# A minibinder for the phosphocarrier protein NPr

The target is the phosphocarrier protein NPr from Brenneria roseae.

Target sequence: MLKEKITVRNKNGLHARPATILAKLSRRYQSKIELVYKDKIIKVKGIVGILSAGISGGSTLEVVCDGDDEQDAMCEIKALFASGFGEE

Starting binder sequence: SSRREEIAILIDALLDMLEEASPAVAAFVKREKRKLKKGGSLKEILEKIEARAKKIDDPKKEEIIEDINEFIRLLKKMLAQ

Backbone model:
């Protein structure tokens, strides 16, 4: 199990496009992928929790990856957040 | 940037879930999605998708079916705003 604190860099936060990118990523990996935001555990695979949480730009959250491919999953997730999902 | 574009993006996520739950319903949704690119009614398309998705009945896949139905409800709520 890997846990990493991440800052949401893109101005508009985890709206439809970044949420979709994360949900699609979670289906490519065996690992369970969750976000922890304001003490709530958000299942990435279902997508509704991401969209409902109101995660804005500048927010800090924790990414949790747990499974056989957790390192590869975390690496790709960190790259997505670092690039701001290709958004300003 | 429009609500139509935002919901179209989210339908791609819905398709990924549907491929796992019911490839036949996923194929149906792919055809309905094409209608969006041709200017089809987003409300009518979502209603058709909902009707077809509610017919998925697989006891082995209850969790993902529930996630799909919750997601469709969210999409309809977003459209009504």
């Amino acid at each position: 199990m890997l846990k990493e604190k991440i800052t949401v860099r893109n101005k508009n936060g985890l709206h439809a496009r970044p949420a979709t990118i994360l949900a699609k990523l979670s289906r490519r990996y065996q690992s369970k992928i969750e976000l922890v935001y304001k003490d709530k555990i958000i299942k990435v695979k279902g997508i509704v929790g991401i969209l409902s949480a109101g995660i804005s730009g500048g927010s800090t959250l924790e990414v949790v990856c747990d499974g056989d491919d957790e390192q590869d999953a975390m690496c790709e997730i960190k790259a997505l957040f670092a690039s701001g999902f290709g958004e300003e | 940037s429009s609500r139509r574009e935002e919901i179209a993006i989210l339908i791609d996520a819905l398709l990924d879930m549907l491929e796992e739950a019911s490839p036949a319903v996923a194929a149906f949704v792919k055809r309905e999605k094409r209608k969006l690119k041709k200017g089809g009614s987003l409300k009518e398309i979502l209603e058709k998708i909902e009707a077809r998705a509610k017919k998925i009945d697989d006891p082995k896949k209850e969790e993902i079916i529930e996630d799909i139905n919750e997601f469709i409800r969210l999409l309809k709520k977003m459209l009504a705003q």

All structures and changes in binding described here are computed, not measured.

## 1. L74F

With L74F in place, the target is predicted to be engaged better than by the starting design. In the binder's fourth helix, L74 rests against the target's V48 and L51, and F74 keeps the same partners. The larger aromatic side chain plausibly covers this hydrophobic patch more fully. The variant becomes the incumbent, the design on which further replacements are made.

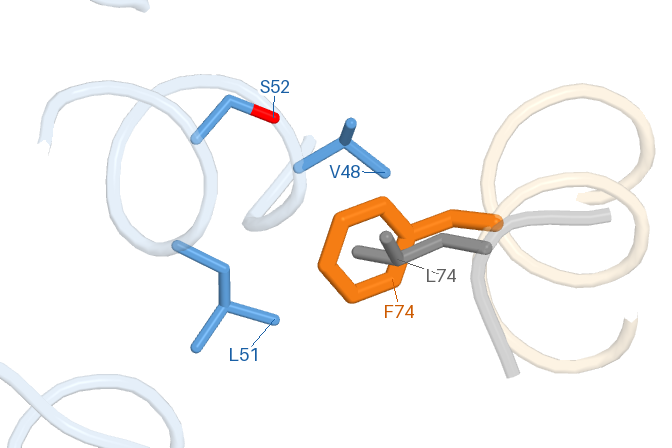
L74F beside target residues V48, L51 and S52, with the old side chain in gray, the new one in orange and the target's residues in blue. These views use one predicted model apiece and draw its polar contacts as dashes; the description keeps to bonds found in a majority of the models.

## 2. E6W+D16Y

E6W+D16Y lowers predicted affinity sharply. Both positions lie in the binder's first helix, where E6 grazes the target's A16 and D16 lies against its K24. The variant has no reliable bound arrangement, so its new contacts are unknown. The rings may be too bulky, or the loss of an acid beside K24 may be costly, but the replacements cannot be judged separately. The incumbent stays.

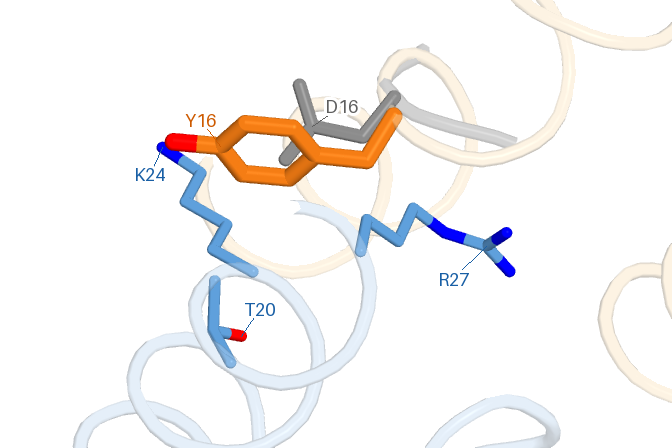
D16Y laid onto the earlier design's pose, with target residues T20, K24 and R27.

## 3. E63Q+E70F

The predicted result for E63Q+E70F is a large loss of binding. In the incumbent's fourth helix, E63 forms a salt bridge with the target's K43, and E70 leans on the target's V48. The variant cannot be placed on the target with confidence. Glutamine lacks the charge for a salt bridge, which offers one explanation, although the ring at position 70 may also interfere. Neither replacement is kept.

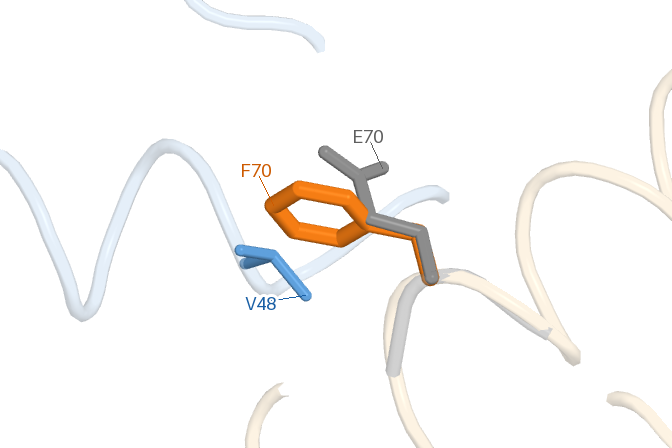
E70F laid onto the earlier design's pose, with target residue V48.

## 4. L10P+D16P+E20H

Carrying L10P+D16P+E20H, the binder is expected to be far weaker than the incumbent. Along its first helix, L10 meets the target's A16 and L51, D16 meets K24, and E20 just reaches R27. No dependable pose emerges for the variant. Proline cannot donate a backbone hydrogen bond, so a pair of them probably disrupts the helix that presents these side chains. Any effect of H20 is obscured, and the variant is dropped.

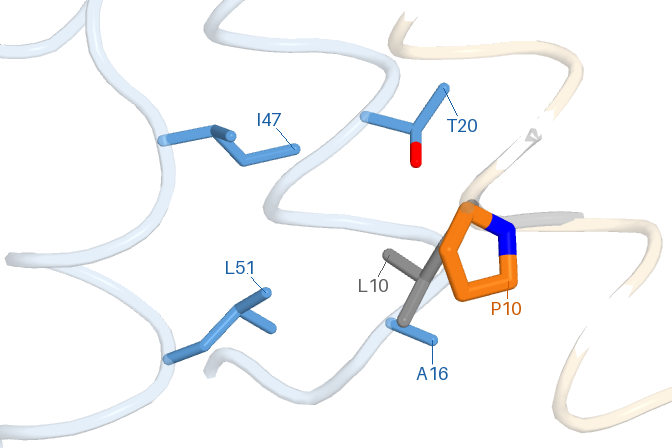
L10P laid onto the earlier design's pose, with target residues A16, T20, I47 and L51.

## 5. D67V

With D67V in place, the modelled binding is much worse than the incumbent's. D67, in the binder's fourth helix, pairs with the target's K43 and sits against G46, whereas V67 only brushes the target's K45 and G46. The salt bridge from the binder's E63 to K43 disappears too. This lone replacement suggests that the acid at 67 supports a small charged network, which a hydrophobic side chain cannot sustain. D67 is retained.

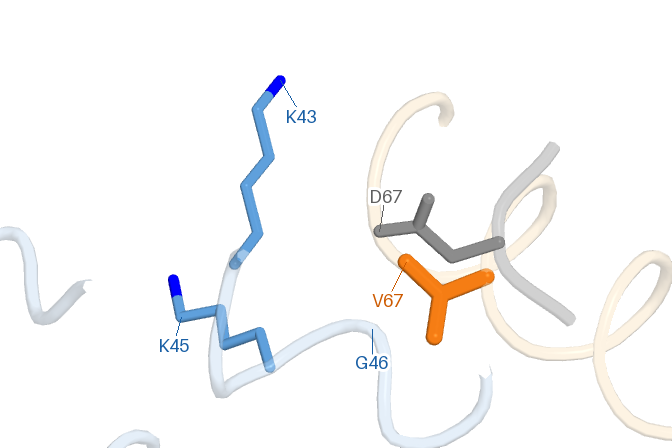
D67V with target residues K43, K45 and G46.

## 6. D16S+M17F+D67A

The effect of D16S+M17F+D67A is a steep fall in predicted affinity. In the binder's first helix, S16 still touches the target's K24. F17 settles against the target's R27 and I47, where methionine only skimmed R27, K45 and G46, and the binder's I64 also gains contact with R27.

A67, however, loses hold of the target, and the E63 bridge to K43 again goes with it. The parallel with D67V suggests that added packing does not make up for the lost charge pairs, though no replacement is isolated here. The incumbent stands.

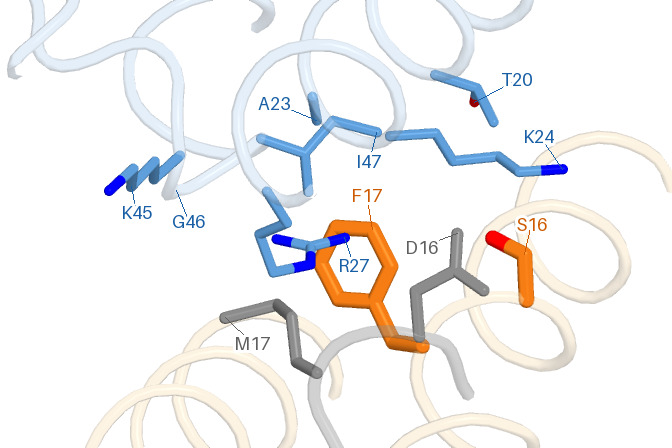
M17F and D16S with target residues T20, A23, K24, R27, K45, G46 and I47.

## 7. E6R+M17L

For E6R+M17L, the computed verdict is a large loss. In the binder's first helix, R6 gives up the faint contact that glutamate made with the target's A16. L17 keeps a light touch on the target's R27 but no longer reaches K45 or G46. Such small contact changes do not readily explain the size of the loss. Charge reversal and the shorter, branched leucine are both candidates, and neither is adopted.

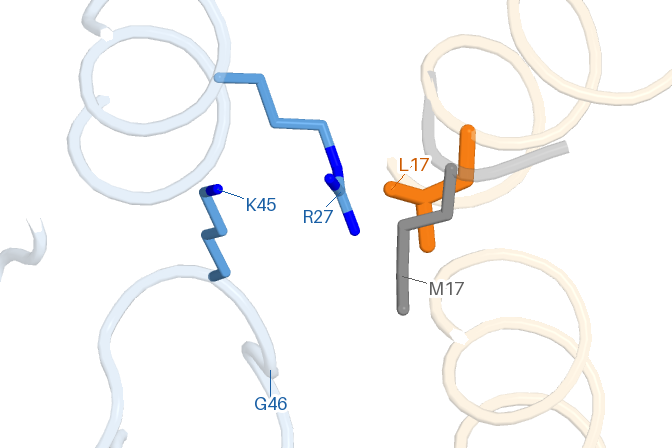
M17L with target residues R27, K45 and G46.

## 8. R31Y+R34K+E70K

Carrying R31Y+R34K+E70K, the binder is predicted to be stronger than the incumbent. Positions 31 and 34, in its second helix, make no lasting contact with the target before or after. In the fourth helix, K70 touches the target's V48 more lightly than glutamate did. These contacts do not account for the gain, and no single replacement can take the credit, but an acid at 70 is evidently dispensable in this setting. All three pass into the new incumbent.

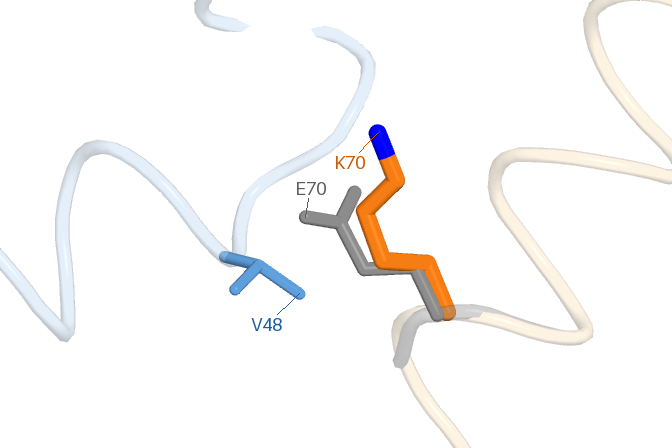
E70K with target residue V48.

## 9. E19I+K60E

With E19I+K60E in place, the target is expected to be engaged about as well as by the incumbent. Position 19 is in the binder's first helix and position 60 is in a loop, and neither holds a contact with the target in either form. That probably explains why removing one charge and reversing another makes so little difference. The incumbent is unchanged.

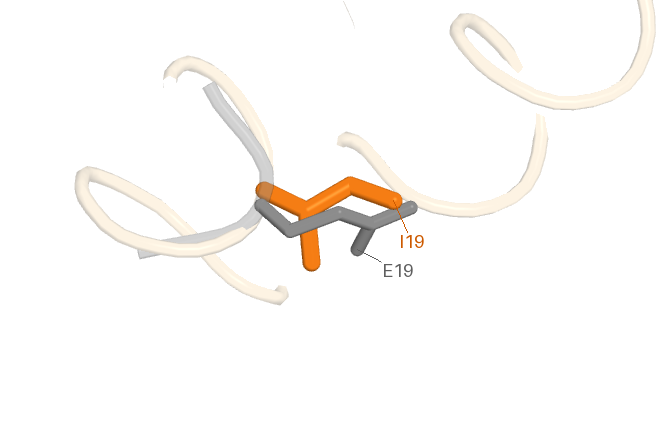
E19I, with no target residue near enough to be drawn.

## 10. I9W+D16R+E20W

I9W+D16R+E20W greatly reduces predicted affinity. In the incumbent's first helix, I9 lies against the target's A16 and R17, D16 now forms a salt bridge with K24, and E20 lightly touches R27. The variant's placement is too uncertain to assign contacts. Arginine at 16 would face a like charge, and the tryptophans may crowd the interface, but their shares in the loss are unresolved. None is carried forward.

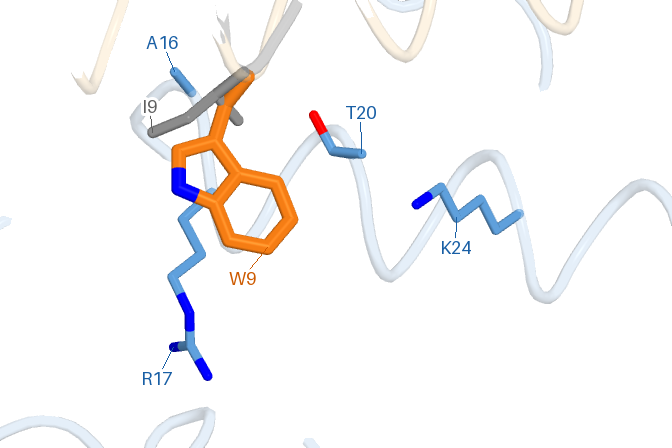
I9W with target residues A16, R17, T20 and K24.

## 11. D12S

The binding prediction for D12S is essentially no change. Although position 12 lies in the binder's first helix among interface residues, neither aspartate nor serine makes a sustained contact with the target. An acid with no target partner appears to matter much less than a paired one such as D67. The incumbent keeps D12.

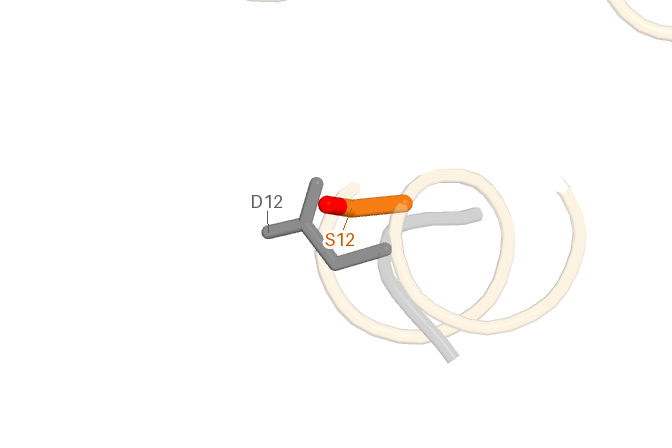
D12S, with no target residue close enough to show.

## 12. D12S+E32Y

Carrying D12S+E32Y, the binder is computed to be stronger than the incumbent. Neither position 12 nor position 32, in the second helix, engages the target before or after. Elsewhere, the binder's E63 now nestles against the target's K43 in addition to forming its salt bridge.

Since D12S alone is neutral, the comparison points to E32Y, by itself or in concert with S12. The effect is presumably indirect, perhaps a small adjustment in how the helices sit. This variant becomes the incumbent.

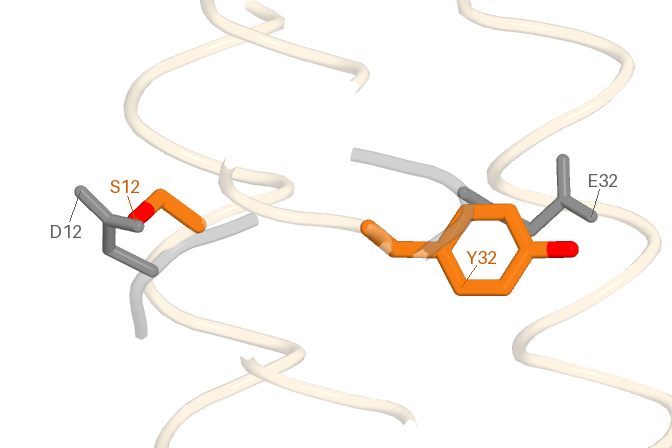
D12S and E32Y, with no target residue within drawing range.

## 13. K37R

With K37R in place, predicted binding is about equal to the incumbent's. Position 37 belongs to the binder's second helix, and neither side chain has a persistent target partner. Exchanging one long, positive residue for another gives the interface little to respond to. K37 remains.

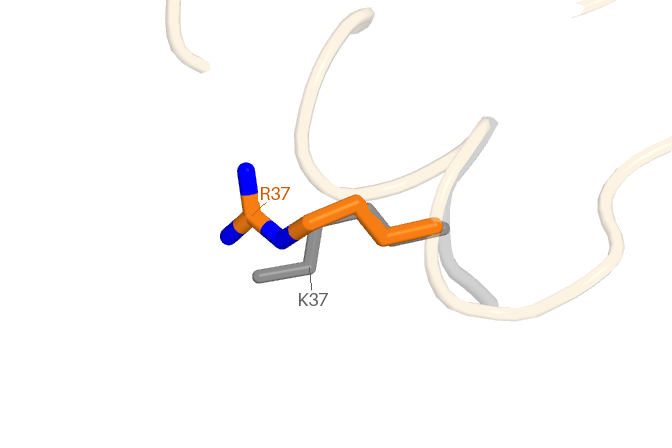
K37R, with no target residue near enough to appear.

## 14. E6D+E63K

The modelled effect of E6D+E63K is a large drop in affinity. In the binder's first helix, D6 sits more firmly against the target's A16 than glutamate did. In the fourth, K63 loses both the packing and the salt bridge with the target's K43. The bridges from the binder's D67 to K43 and from its D16 to K24 also vanish. Repulsion between K63 and K43 is the likeliest cause, although E6D is not tested alone. The variant is set aside.

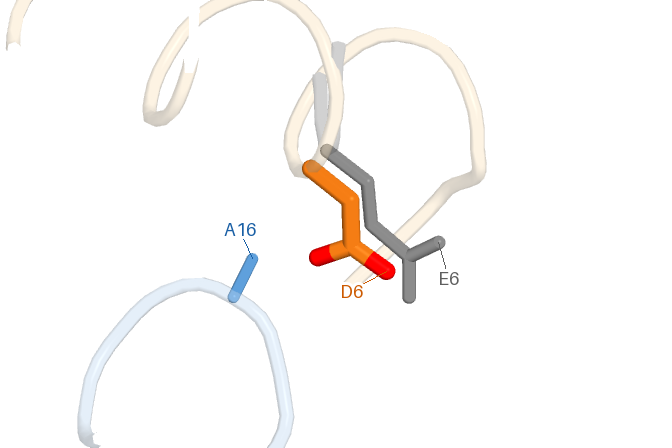
E6D with target residue A16.

## 15. F71W

For F71W, the prediction is a large loss of binding. F71, in the binder's fourth helix, lies against the target's I47 and V48, while W71 keeps only I47. The binder's E63 and D67 both lose their salt bridges to the target's K43, and the packing of E63 goes as well. The larger indole probably fits poorly and displaces the helix, so an apparently conservative replacement disturbs charge pairs a turn or two away. F71 is retained.

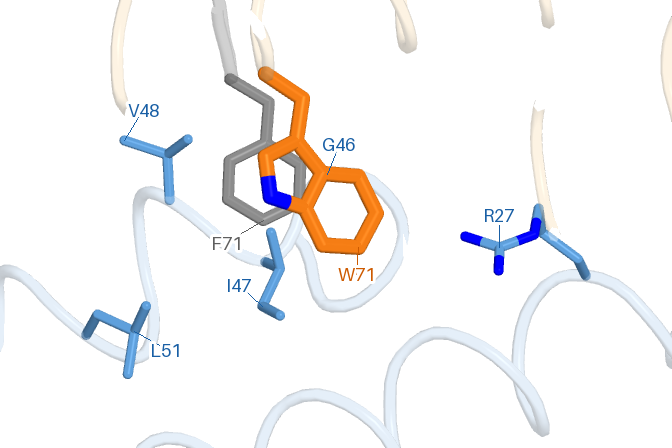
F71W with target residues R27, G46, I47, V48 and L51.

## 16. D16L+F74L

Carrying D16L+F74L, the binder is predicted to be much weaker than the incumbent. L16 loses the first helix's salt bridge to the target's K24 and finds no other partner. L74 still meets the target's V48 and L51, but reverses the favorable replacement of variant 1. The binder's E63 also loses its close packing with K43. Both replacements plausibly contribute, and the incumbent stays.

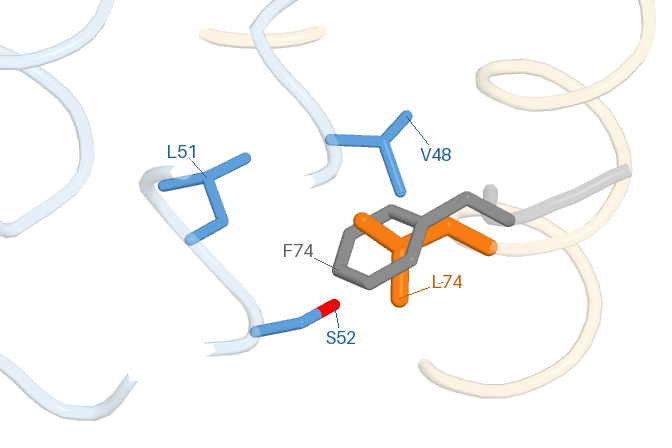
F74L with target residues V48, L51 and S52.

## What the target wants from a binder

The best design is variant 12, which carries D12S+R31Y+E32Y+R34K+E70K+L74F. It is predicted to bind far better than the starting design, with a confidently modelled interface.

Final binder sequence: SSRREEIAILISALLDMLEEASPAVAAFVKYYKKKLKKGGSLKEILEKIEARAKKIDDPKKEEIIEDINKFIRFLKKMLAQ

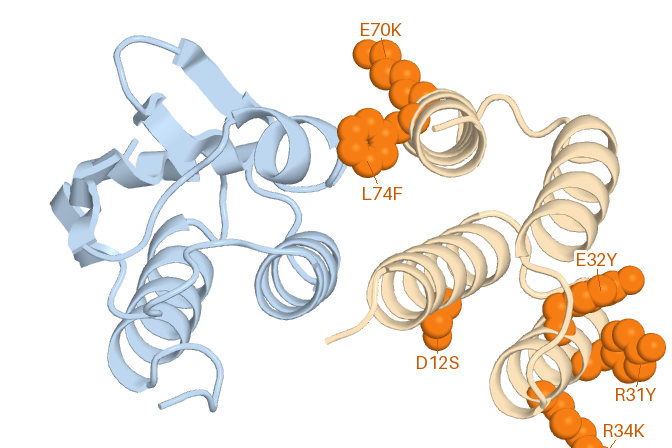
The whole final complex, with the target in pale blue, the binder in pale orange and the side chains that differ from the start as orange spheres.

The predictions favor well-fitted hydrophobic side chains bordered by acids, presented by the binder's first and fourth helices. The binder's F71 covers the target's I47 and V48, and its F74 covers V48 and L51. Size appears to matter at each site: phenylalanine is preferred to leucine at 74 and to tryptophan at 71.

On the first helix, I9 meets the target's A16 and R17, L10 meets A16 and L51, A13 meets T20, and M17 meets R27. These nonpolar residues persist throughout, though none is tested alone.

The target's positive residues call for acidic partners: binder E63 and D67 for K43, D16 for K24, and E20 for R27. The evidence is clearest for D67. Every variant that replaces one of the other acids also fares much worse, but always with accompanying changes.

The predictions argue against neutralizing or reversing these charges, putting proline in the first helix, and forcing extra bulk into position 71. Positions off the interface are more tolerant, and changes in the second helix accompany predicted gains that direct contacts do not explain.